# Changing a helical minibinder against a Bacillaceae dCTP deaminase

The binder covered a patch of strands and loops on the dUMP-forming dCTP deaminase from Bacillaceae, where proline, methionine and valine side chains lay among polar and charged groups. All structures and binding effects described here came from computational prediction, not from experiments.

Target: MILSGETLKQSIHEERLVITPYKDDSIQPASVDLRLGENFLLVDDMSTPFLSIDEPASYHEMRVATGEIMTIPPQTFMLGTTLEQIRLPDDLTAFVEGRSSIGRLGVFIQNAGWIDPGFAGQITLELFNANRVPVQLEVGMRVCQLVIEQVDQVTNGYSGKYLFQEGATPSRVYMDDDRKEEKRK

Starting binder: DAKKVALNFLKQYYSGIDSEDIEKVFDKVYEEFEKTSDDKSRTAFYRFLMRNSSDALKKLLSQ

Backbone model:
Amino acid sequence: MILSGETLKQSIHEERLVITPYKDDSIQPASVDLRLGENFLLVDDMSTPFLSIDEPASYHEMRVATGEIMTIPPQTFMLGTTLEQIRLPDDLTAFVEGRSSIGRLGVFIQNAGWIDPGFAGQITLELFNANRVPVQLEVGMRVCQLVIEQVDQVTNGYSGKYLFQEGATPSRVYMDDDRKEEKRK
Amino acid sequence: DAKKVALNFLKQYYSGIDSEDIEKVFDKVYEEFEKTSDDKSRTAFYRFLMRNSSDALKKLLSQ
Repeated sequence: MILSGETLKQSIHEERLVITPYKDDSIQPASVDLRLGENFLLVDDMSTPFLSIDEPASYHEMRVATGEIMTIPPQTFMLGTTLEQIRLPDDLTAFVEGRSSIGRLGVFIQNAGWIDPGFAGQITLELFNANRVPVQLEVGMRVCQLVIEQVDQVTNGYSGKYLFQEGATPSRVYMDDDRKEEKRK
Repeated sequence: DAKKVALNFLKQYYSGIDSEDIEKVFDKVYEEFEKTSDDKSRTAFYRFLMRNSSDALKKLLSQ
């Protein structure tokens, strides 16, 4: 059952759901708007001839203050983050949905998974500029929305590799148990 | 203007470096791109800028 805007407001004011920073005007009928954060990662292609699912990649970090412009180079993938940090209780899950107005500029913004119950941290955003020209985004602008659903029964909370993440967080697929087993003799 | 946007990106890319030094590096790398690149697209320029600014900056700062 998707939480309505009124239930979202109530849950946040009761601190059952934590979103920081938060303003009531972020609430939509069935979602919460989230804003572009200040931290970005770009693959360091001078030191990274290819990306491997078995090894961590090297990244170049950029910090851009709220209210300033982040320029995404043409045909370039970056990681970003939400401005907001979130905390879900053990009985709520969430999905990140993009905004069509940004997608129509040829900038794809997504998070490649849902957010498990018990997650705490900032949300990493996957940014791709499909244009042959640079695109400028304002840090602090609304870039996505969080759709929150109640799970039918409480199970174990999230304890995975991205728990408590801050800033843009690169892939940790090399930490998956099946990848670790393949690297063992 | 397109140069201004690219210079601003380079300043963000090297956010801990003095803007005057970044401007010098930008001018040098821009001139080199114009001399040497067959592909004048913005995609090629941004790739060239990112690949070639690190060495130019290291040389400038070692003086």

The 63-residue binder faced the target with helices 1 and 3. Each mutant was made from, and compared with, the template, meaning the best design up to that point. All changes were in the binder.

## Gln12Met + Ile17Gln + Tyr30Lys + Thr43Glu

This mutant ranked far worse and could not be placed reliably on the target. In the template, Gln12 had hydrogen-bonded to the backbone of target Ile69, and Thr43 had rested on target Gln75. Positions 17 and 30 had made no lasting contact. No single cause could be assigned.

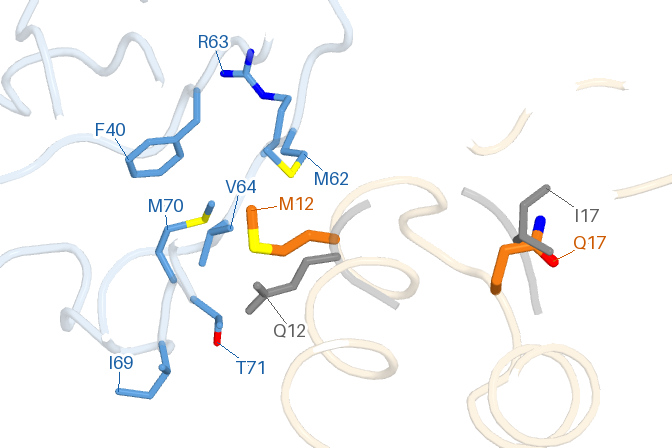
Gln12Met and Ile17Gln overlaid on the template's pose near target Val64 and Ile69, with old side chains gray, new ones orange and target residues blue. Dashes in these pictures mark polar contacts in a single prediction; some don't hold up in repeat predictions, and the text doesn't count them.

## Thr43Tyr + Met50Leu + Leu57Tyr

The result was a predicted loss. In helix 3, Tyr43 kept target Gln75 and also reached Pro74, but Leu50 gave up methionine's contact with target Pro73. Position 57 stayed off the interface.

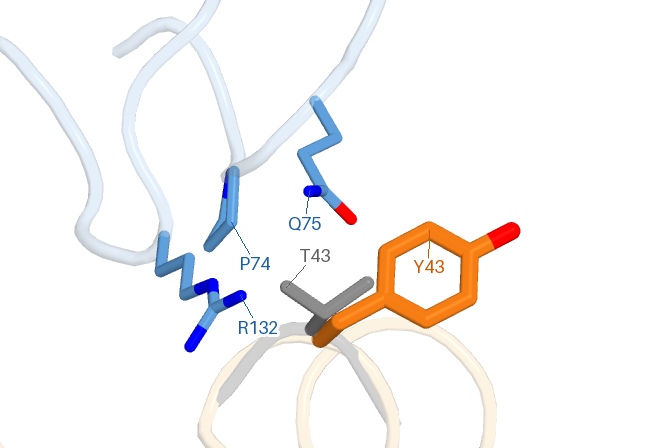
Thr43Tyr beside target Pro74, Gln75 and Arg132.

## Ala2Arg + Gln12Met + Tyr46Trp + Met50Leu

This was a far poorer predicted binder. Met12 lay against target Val64 and Ile69 without glutamine's hydrogen bond, and binder Thr43 left target Gln75. Trp46 and Leu50 kept their predecessors' proline contacts, and Arg2 found no partner. These modest differences hardly explained so large a drop.

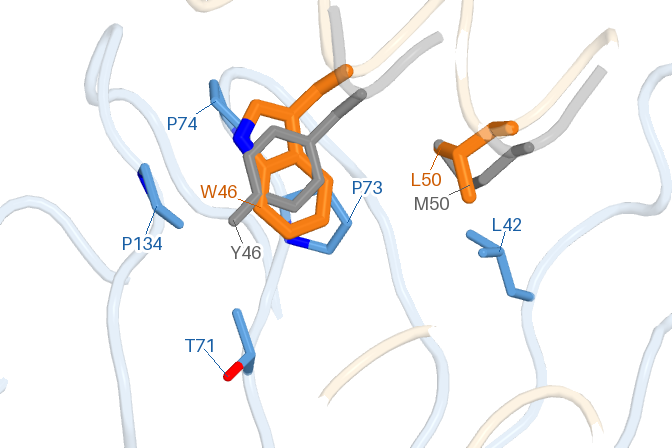
Tyr46Trp and Met50Leu near target Pro73, Pro74 and Pro134.

## Asp21Thr + Thr43Tyr + Tyr46Trp

A predicted gain made this mutant the template. Tyr43 spanned target Pro74, Gln75 and Arg132, where threonine had reached only Gln75. Trp46 kept target Pro73, Pro74 and Pro134, while Thr21 lay off the interface. Aromatic faces pack well against proline rings, which may have favored the pair, although each change had already appeared in a losing combination.

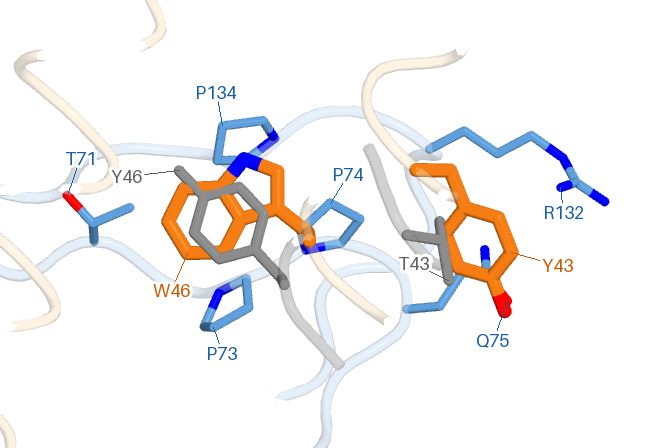
Tyr46Trp and Thr43Tyr against target Pro73, Pro74, Gln75, Arg132 and Pro134.

## Gln12Met + Ser15Gln + Met50Leu + Lys59Glu

This combination ranked higher and became the template. Met12 traded a hydrogen bond for packing against target Met62, Val64, Met70 and Thr71, a largely nonpolar site suited to a flexible hydrophobic chain. In the following loop, Gln15 reached target Met62 and Arg63 and hydrogen-bonded to the Arg63 backbone, where serine had held nothing.

Leu50 settled on target Pro73, and Glu59 made no steady contact. Since Met12 and Leu50 had both featured in losses, their value probably depended on the accompanying changes.

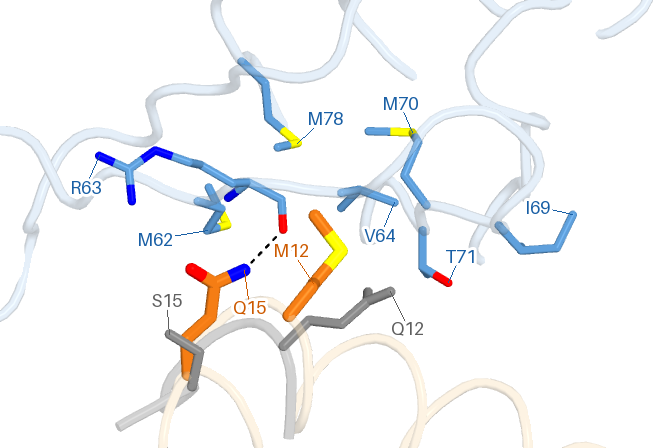
Gln12Met and Ser15Gln beside target Met62, Arg63, Val64 and Met70.

## Phe26Tyr + Arg42Tyr + Ser53Lys + Ser54His

These changes were predicted to stabilize the complex and were carried forward together. His54 gained a contact with target Met46. Binder Tyr42 only grazed target Arg132 and Val133, and positions 26 and 53 stayed clear. The unchanged binder Asn8 now met target Ile69 and hydrogen-bonded to the backbone of target Thr71, so part of the benefit may have been indirect.

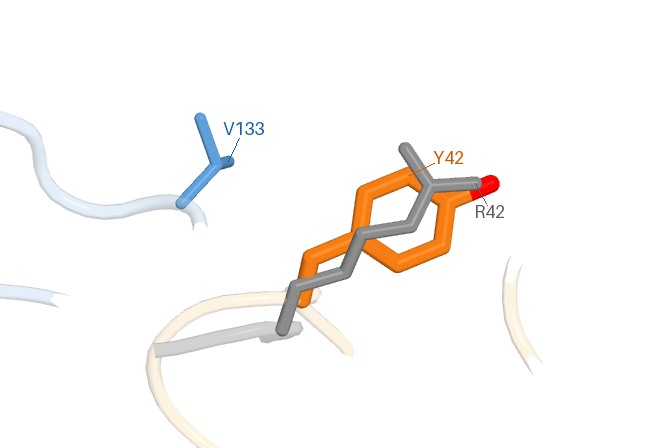
Arg42Tyr near target Val133.

## Val5Thr + Met12Phe + Tyr13Gln + Leu50Val

The mutant ranked far lower. Phe12 touched target Arg63 and Val64 but lost Met62, Met70 and Thr71, perhaps because a rigid ring could not follow methionine's path. Gln13 only brushed target Leu42 and His60, on which tyrosine had packed, and the shorter Val50 scarcely reached target Pro73. Thr5 kept valine's partners.

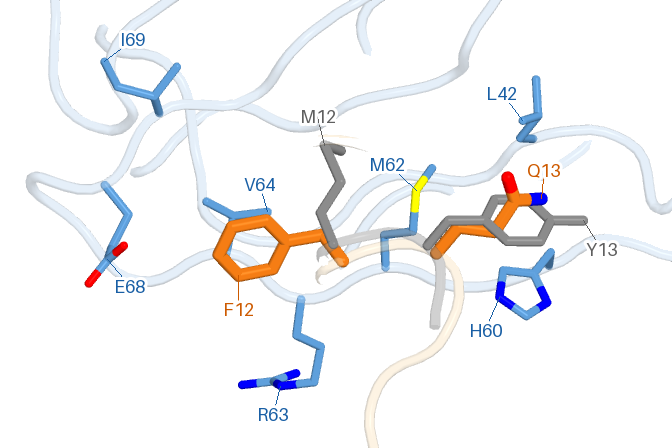
Met12Phe and Tyr13Gln near target Leu42, His60, Arg63 and Val64.

## Asn8Arg + Phe9Tyr + Met12Arg + Tyr43Trp

A large predicted loss followed, with no trustworthy binding pose. Arginines replaced both the hydrogen-bonding Asn8 and the hydrophobic Met12, and a charge probably suited the latter's nonpolar site badly. The enlarged aromatics at 9 and 43 could not be judged separately.

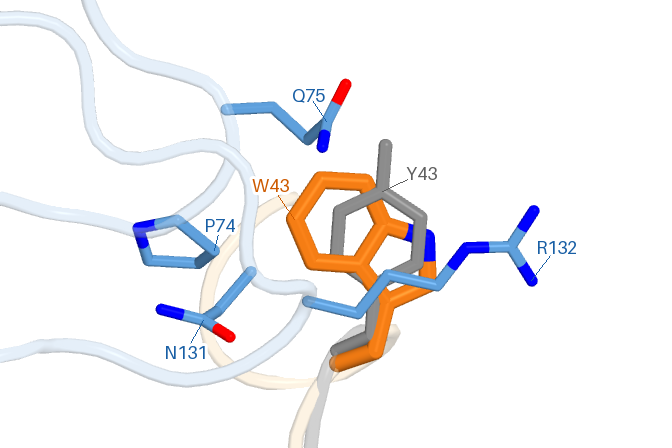
Tyr43Trp overlaid on the template's pose near target Pro74, Gln75 and Arg132.

## Asn8Leu + Tyr43Arg + Leu50Tyr + His54Asp

This set was predicted to destabilize the complex greatly. Leucine's side chain cannot hydrogen-bond, and Leu8 lost asparagine's bonds to target Ile69 and Thr71. Arg43 left target Pro74 and Gln75 and placed a positive charge beside target Arg132, a likely repulsion. Tyr50 moved from target Pro73 to Leu42 and Asp45, while Asp54 still touched target Met46.

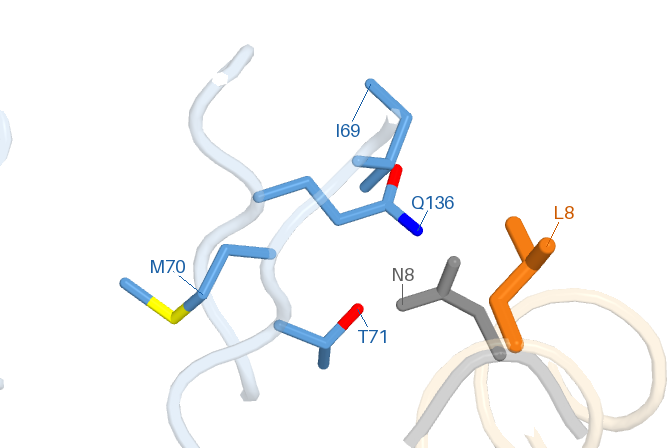
Asn8Leu beside target Ile69, Thr71 and Gln136.

## Phe9Met + Tyr13Val + Tyr43Gln + Trp46Ile

The design ranked far worse, and its position on the target was uncertain. Every change removed an aromatic ring from the interface, including those of Phe9, Tyr43 and Trp46 around the target's prolines. The replacements probably offered too little packing surface.

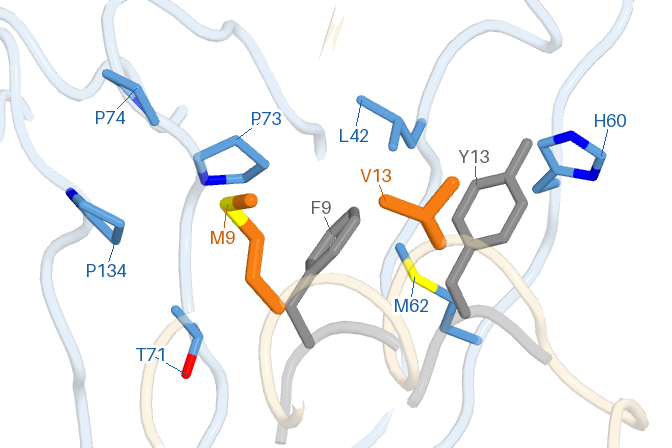
Phe9Met and Tyr13Val near target Leu42, His60, Thr71 and Pro73.

## Tyr13Lys + Gln15Pro + Trp46Phe

Here the predicted loss was large. Lys13 still touched target His60 but lost Leu42 and the backbone hydrogen bond to His60. Pro15 abandoned target Met62 and Arg63, and the smaller Phe46 no longer covered target Pro73. A new hydrogen bond from binder Tyr43 to target Gln75 apparently could not compensate.

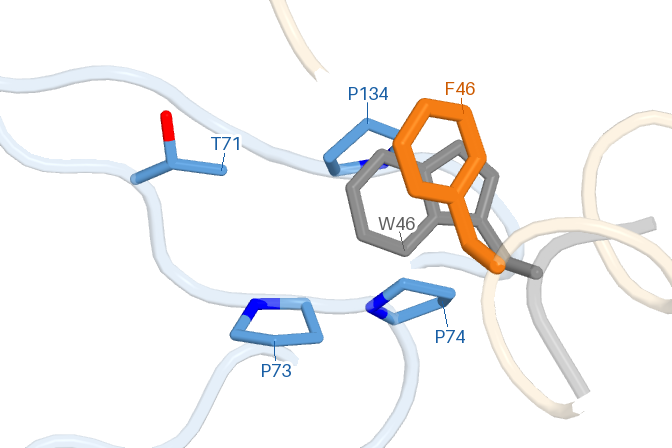
Trp46Phe beside target Pro73, Pro74 and Pro134.

## Val5Tyr + Asn8Trp + Tyr13Asn + Trp46Met

This mutant was a much poorer predicted binder and lacked a dependable pose. Bulky rings replaced Val5, which had rested on target Pro134 and Gln136, and the small, polar Asn8, while positions 13 and 46 lost their rings. Crowding, lost packing or both may have been responsible.

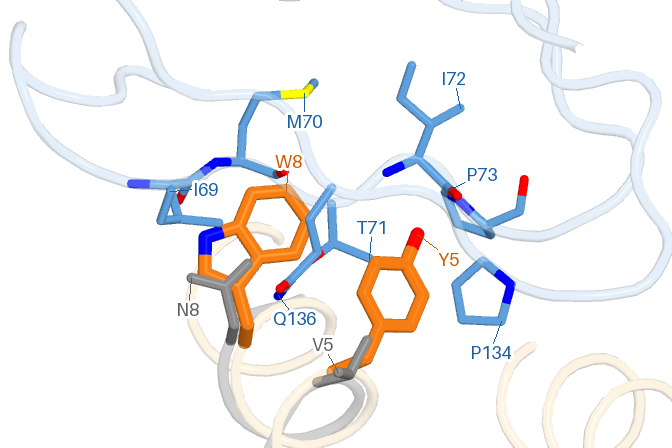
Asn8Trp and Val5Tyr overlaid on the template's pose near target Ile69, Thr71, Pro134 and Gln136.

## Phe9Tyr + Tyr13Arg + Gln15Leu + Tyr43His

The ranking fell far below the template's, with no reliable placement. Leu15 lacked glutamine's hydrogen-bonding amide, and Arg13 replaced the ring that had lain on target Leu42 and His60. Tyr9 had now appeared in two unplaceable mutants, but always with other substantial changes.

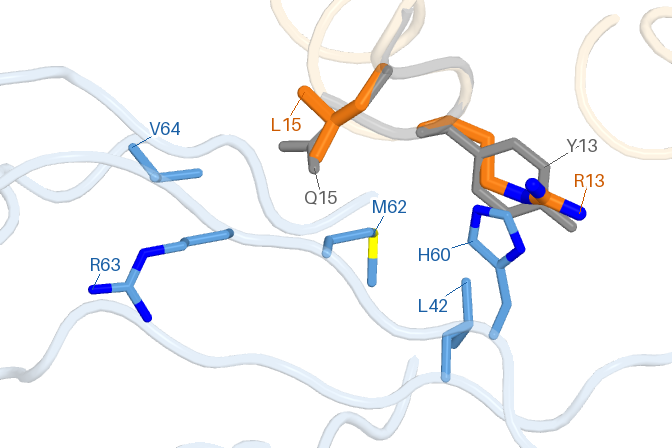
Gln15Leu and Tyr13Arg overlaid on the template's pose near target Leu42, His60, Met62 and Arg63.

## Tyr43His + Leu50Ile + His54Tyr

This mutant ranked lower. His43 kept target Pro74 and Arg132 and formed hydrogen bonds to Gln75 and Arg132. Ile50 still met target Pro73, and Tyr54 target Met46. The contacts did not explain the loss, and added hydrogen bonds were evidently no guarantee of a predicted gain.

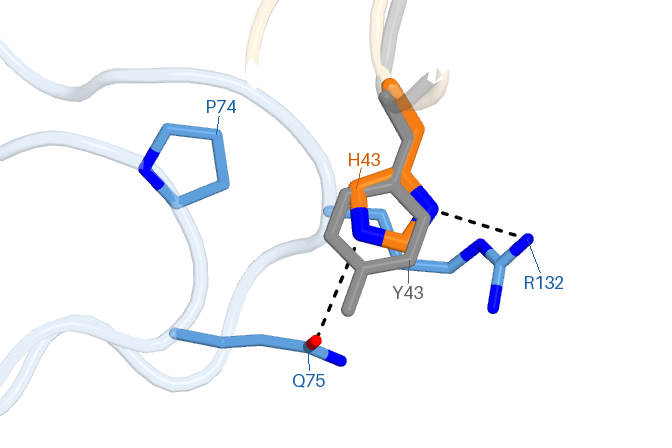
Tyr43His beside target Pro74, Gln75 and Arg132.

## Asn8Glu + Phe9Met + Tyr13Ile

These changes brought a large predicted loss. Glu8 hydrogen-bonded to target Gln136 instead of Ile69 and Thr71. Met9 kept phenylalanine's partners, but Ile13 lost target Leu42 and His60. In helix 3, Tyr43 slipped off target Pro74 and Gln75 and Trp46 off Pro73, suggesting that the whole binder had shifted.

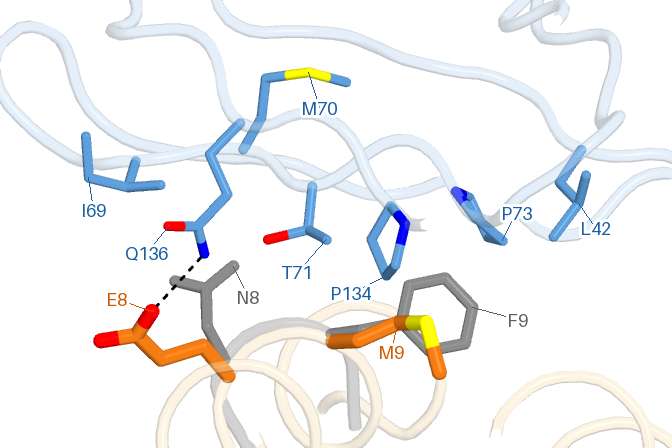
Asn8Glu and Phe9Met near target Ile69, Thr71, Pro73 and Gln136.

## Phe9Leu + Tyr13Glu + Tyr43Arg

The complex was predicted to be strongly destabilized. Leu9 kept target Thr71 and Pro73. Glu13 retained the backbone hydrogen bond to target His60 but none of tyrosine's packing, and Arg43 again sat by the like charge of target Arg132. Binder Asn8 and Trp46 also lost contacts.

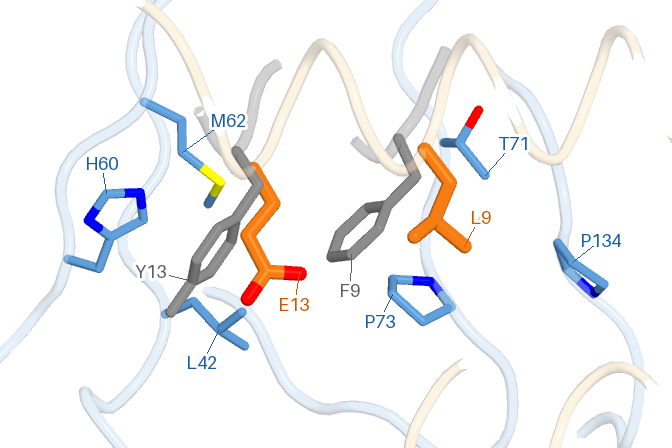
Phe9Leu and Tyr13Glu near target Leu42, His60, Thr71 and Pro73.

## Met12Ile + Tyr13His + Tyr42Arg

This was a poorer predicted binder. The shorter, branched Ile12 kept target Met62, Val64 and Met70 but missed Thr71. His13 preserved packing and the backbone bond at target His60 but lost Leu42, while binder Arg42 rested on target Val133. Keeping a ring may explain why this drop was smaller than with other replacements of Tyr13.

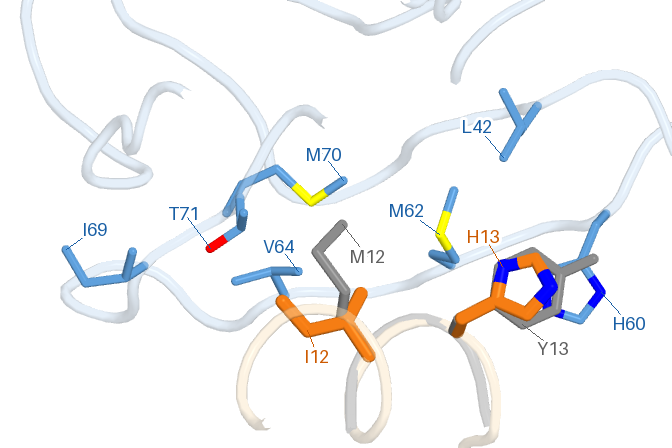
Met12Ile and Tyr13His near target Leu42, His60, Met62 and Val64.

## Val5Pro + Met12Ile + Gln15Leu

The mutant ranked worse. Pro5 only skimmed target Pro134 and Gln136, where valine had packed, and Ile12 again missed target Thr71. Leu15 lost both the packing and the hydrogen bond that glutamine had made with target Arg63.

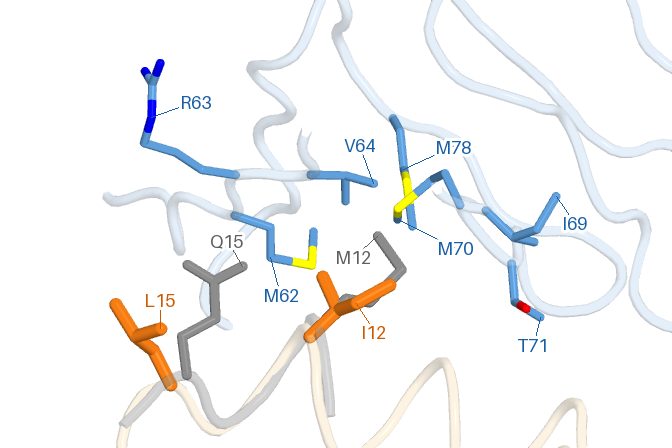
Met12Ile and Gln15Leu near target Met62, Arg63, Val64 and Thr71.

## What the target wants from a binder

The best design was the template completed by Phe26Tyr + Arg42Tyr + Ser53Lys + Ser54His. It ranked far above the start and had a confidently predicted interface.

Final binder: DAKKVALNFLKMYYQGIDSETIEKVYDKVYEEFEKTSDDKSYYAFWRFLLRNKHDALKELLSQ

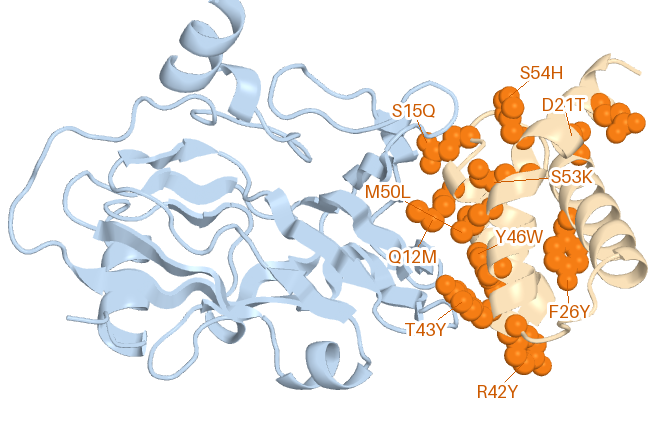
The final complex, with the target pale blue, the binder pale orange and side chains differing from the start as orange spheres.

Because changes always came in groups, preferences at single positions remained inferences. In helix 1, the predictions favored compact Val5 on target Pro134 and Gln136, Phe9 on target Thr71 and Pro73, flexible Met12 among target Met62, Val64 and Met70, and aromatic Tyr13 on target Leu42 and His60. They also favored amides able to hydrogen-bond to the target's backbone: Asn8 at Ile69 and Thr71, and Gln15 at Arg63.

In helix 3, they favored large aromatics, with Tyr43 across target Pro74, Gln75 and Arg132, and Trp46 over target Pro73, Pro74 and Pro134. Leu50 on target Pro73 and His54 on target Met46 completed the interface.

The predictions argued against replacing Tyr13, shrinking Trp46, giving up the amides at 8 and 15, putting a ring or charge at 12, and placing a positive charge at 43 beside target Arg132.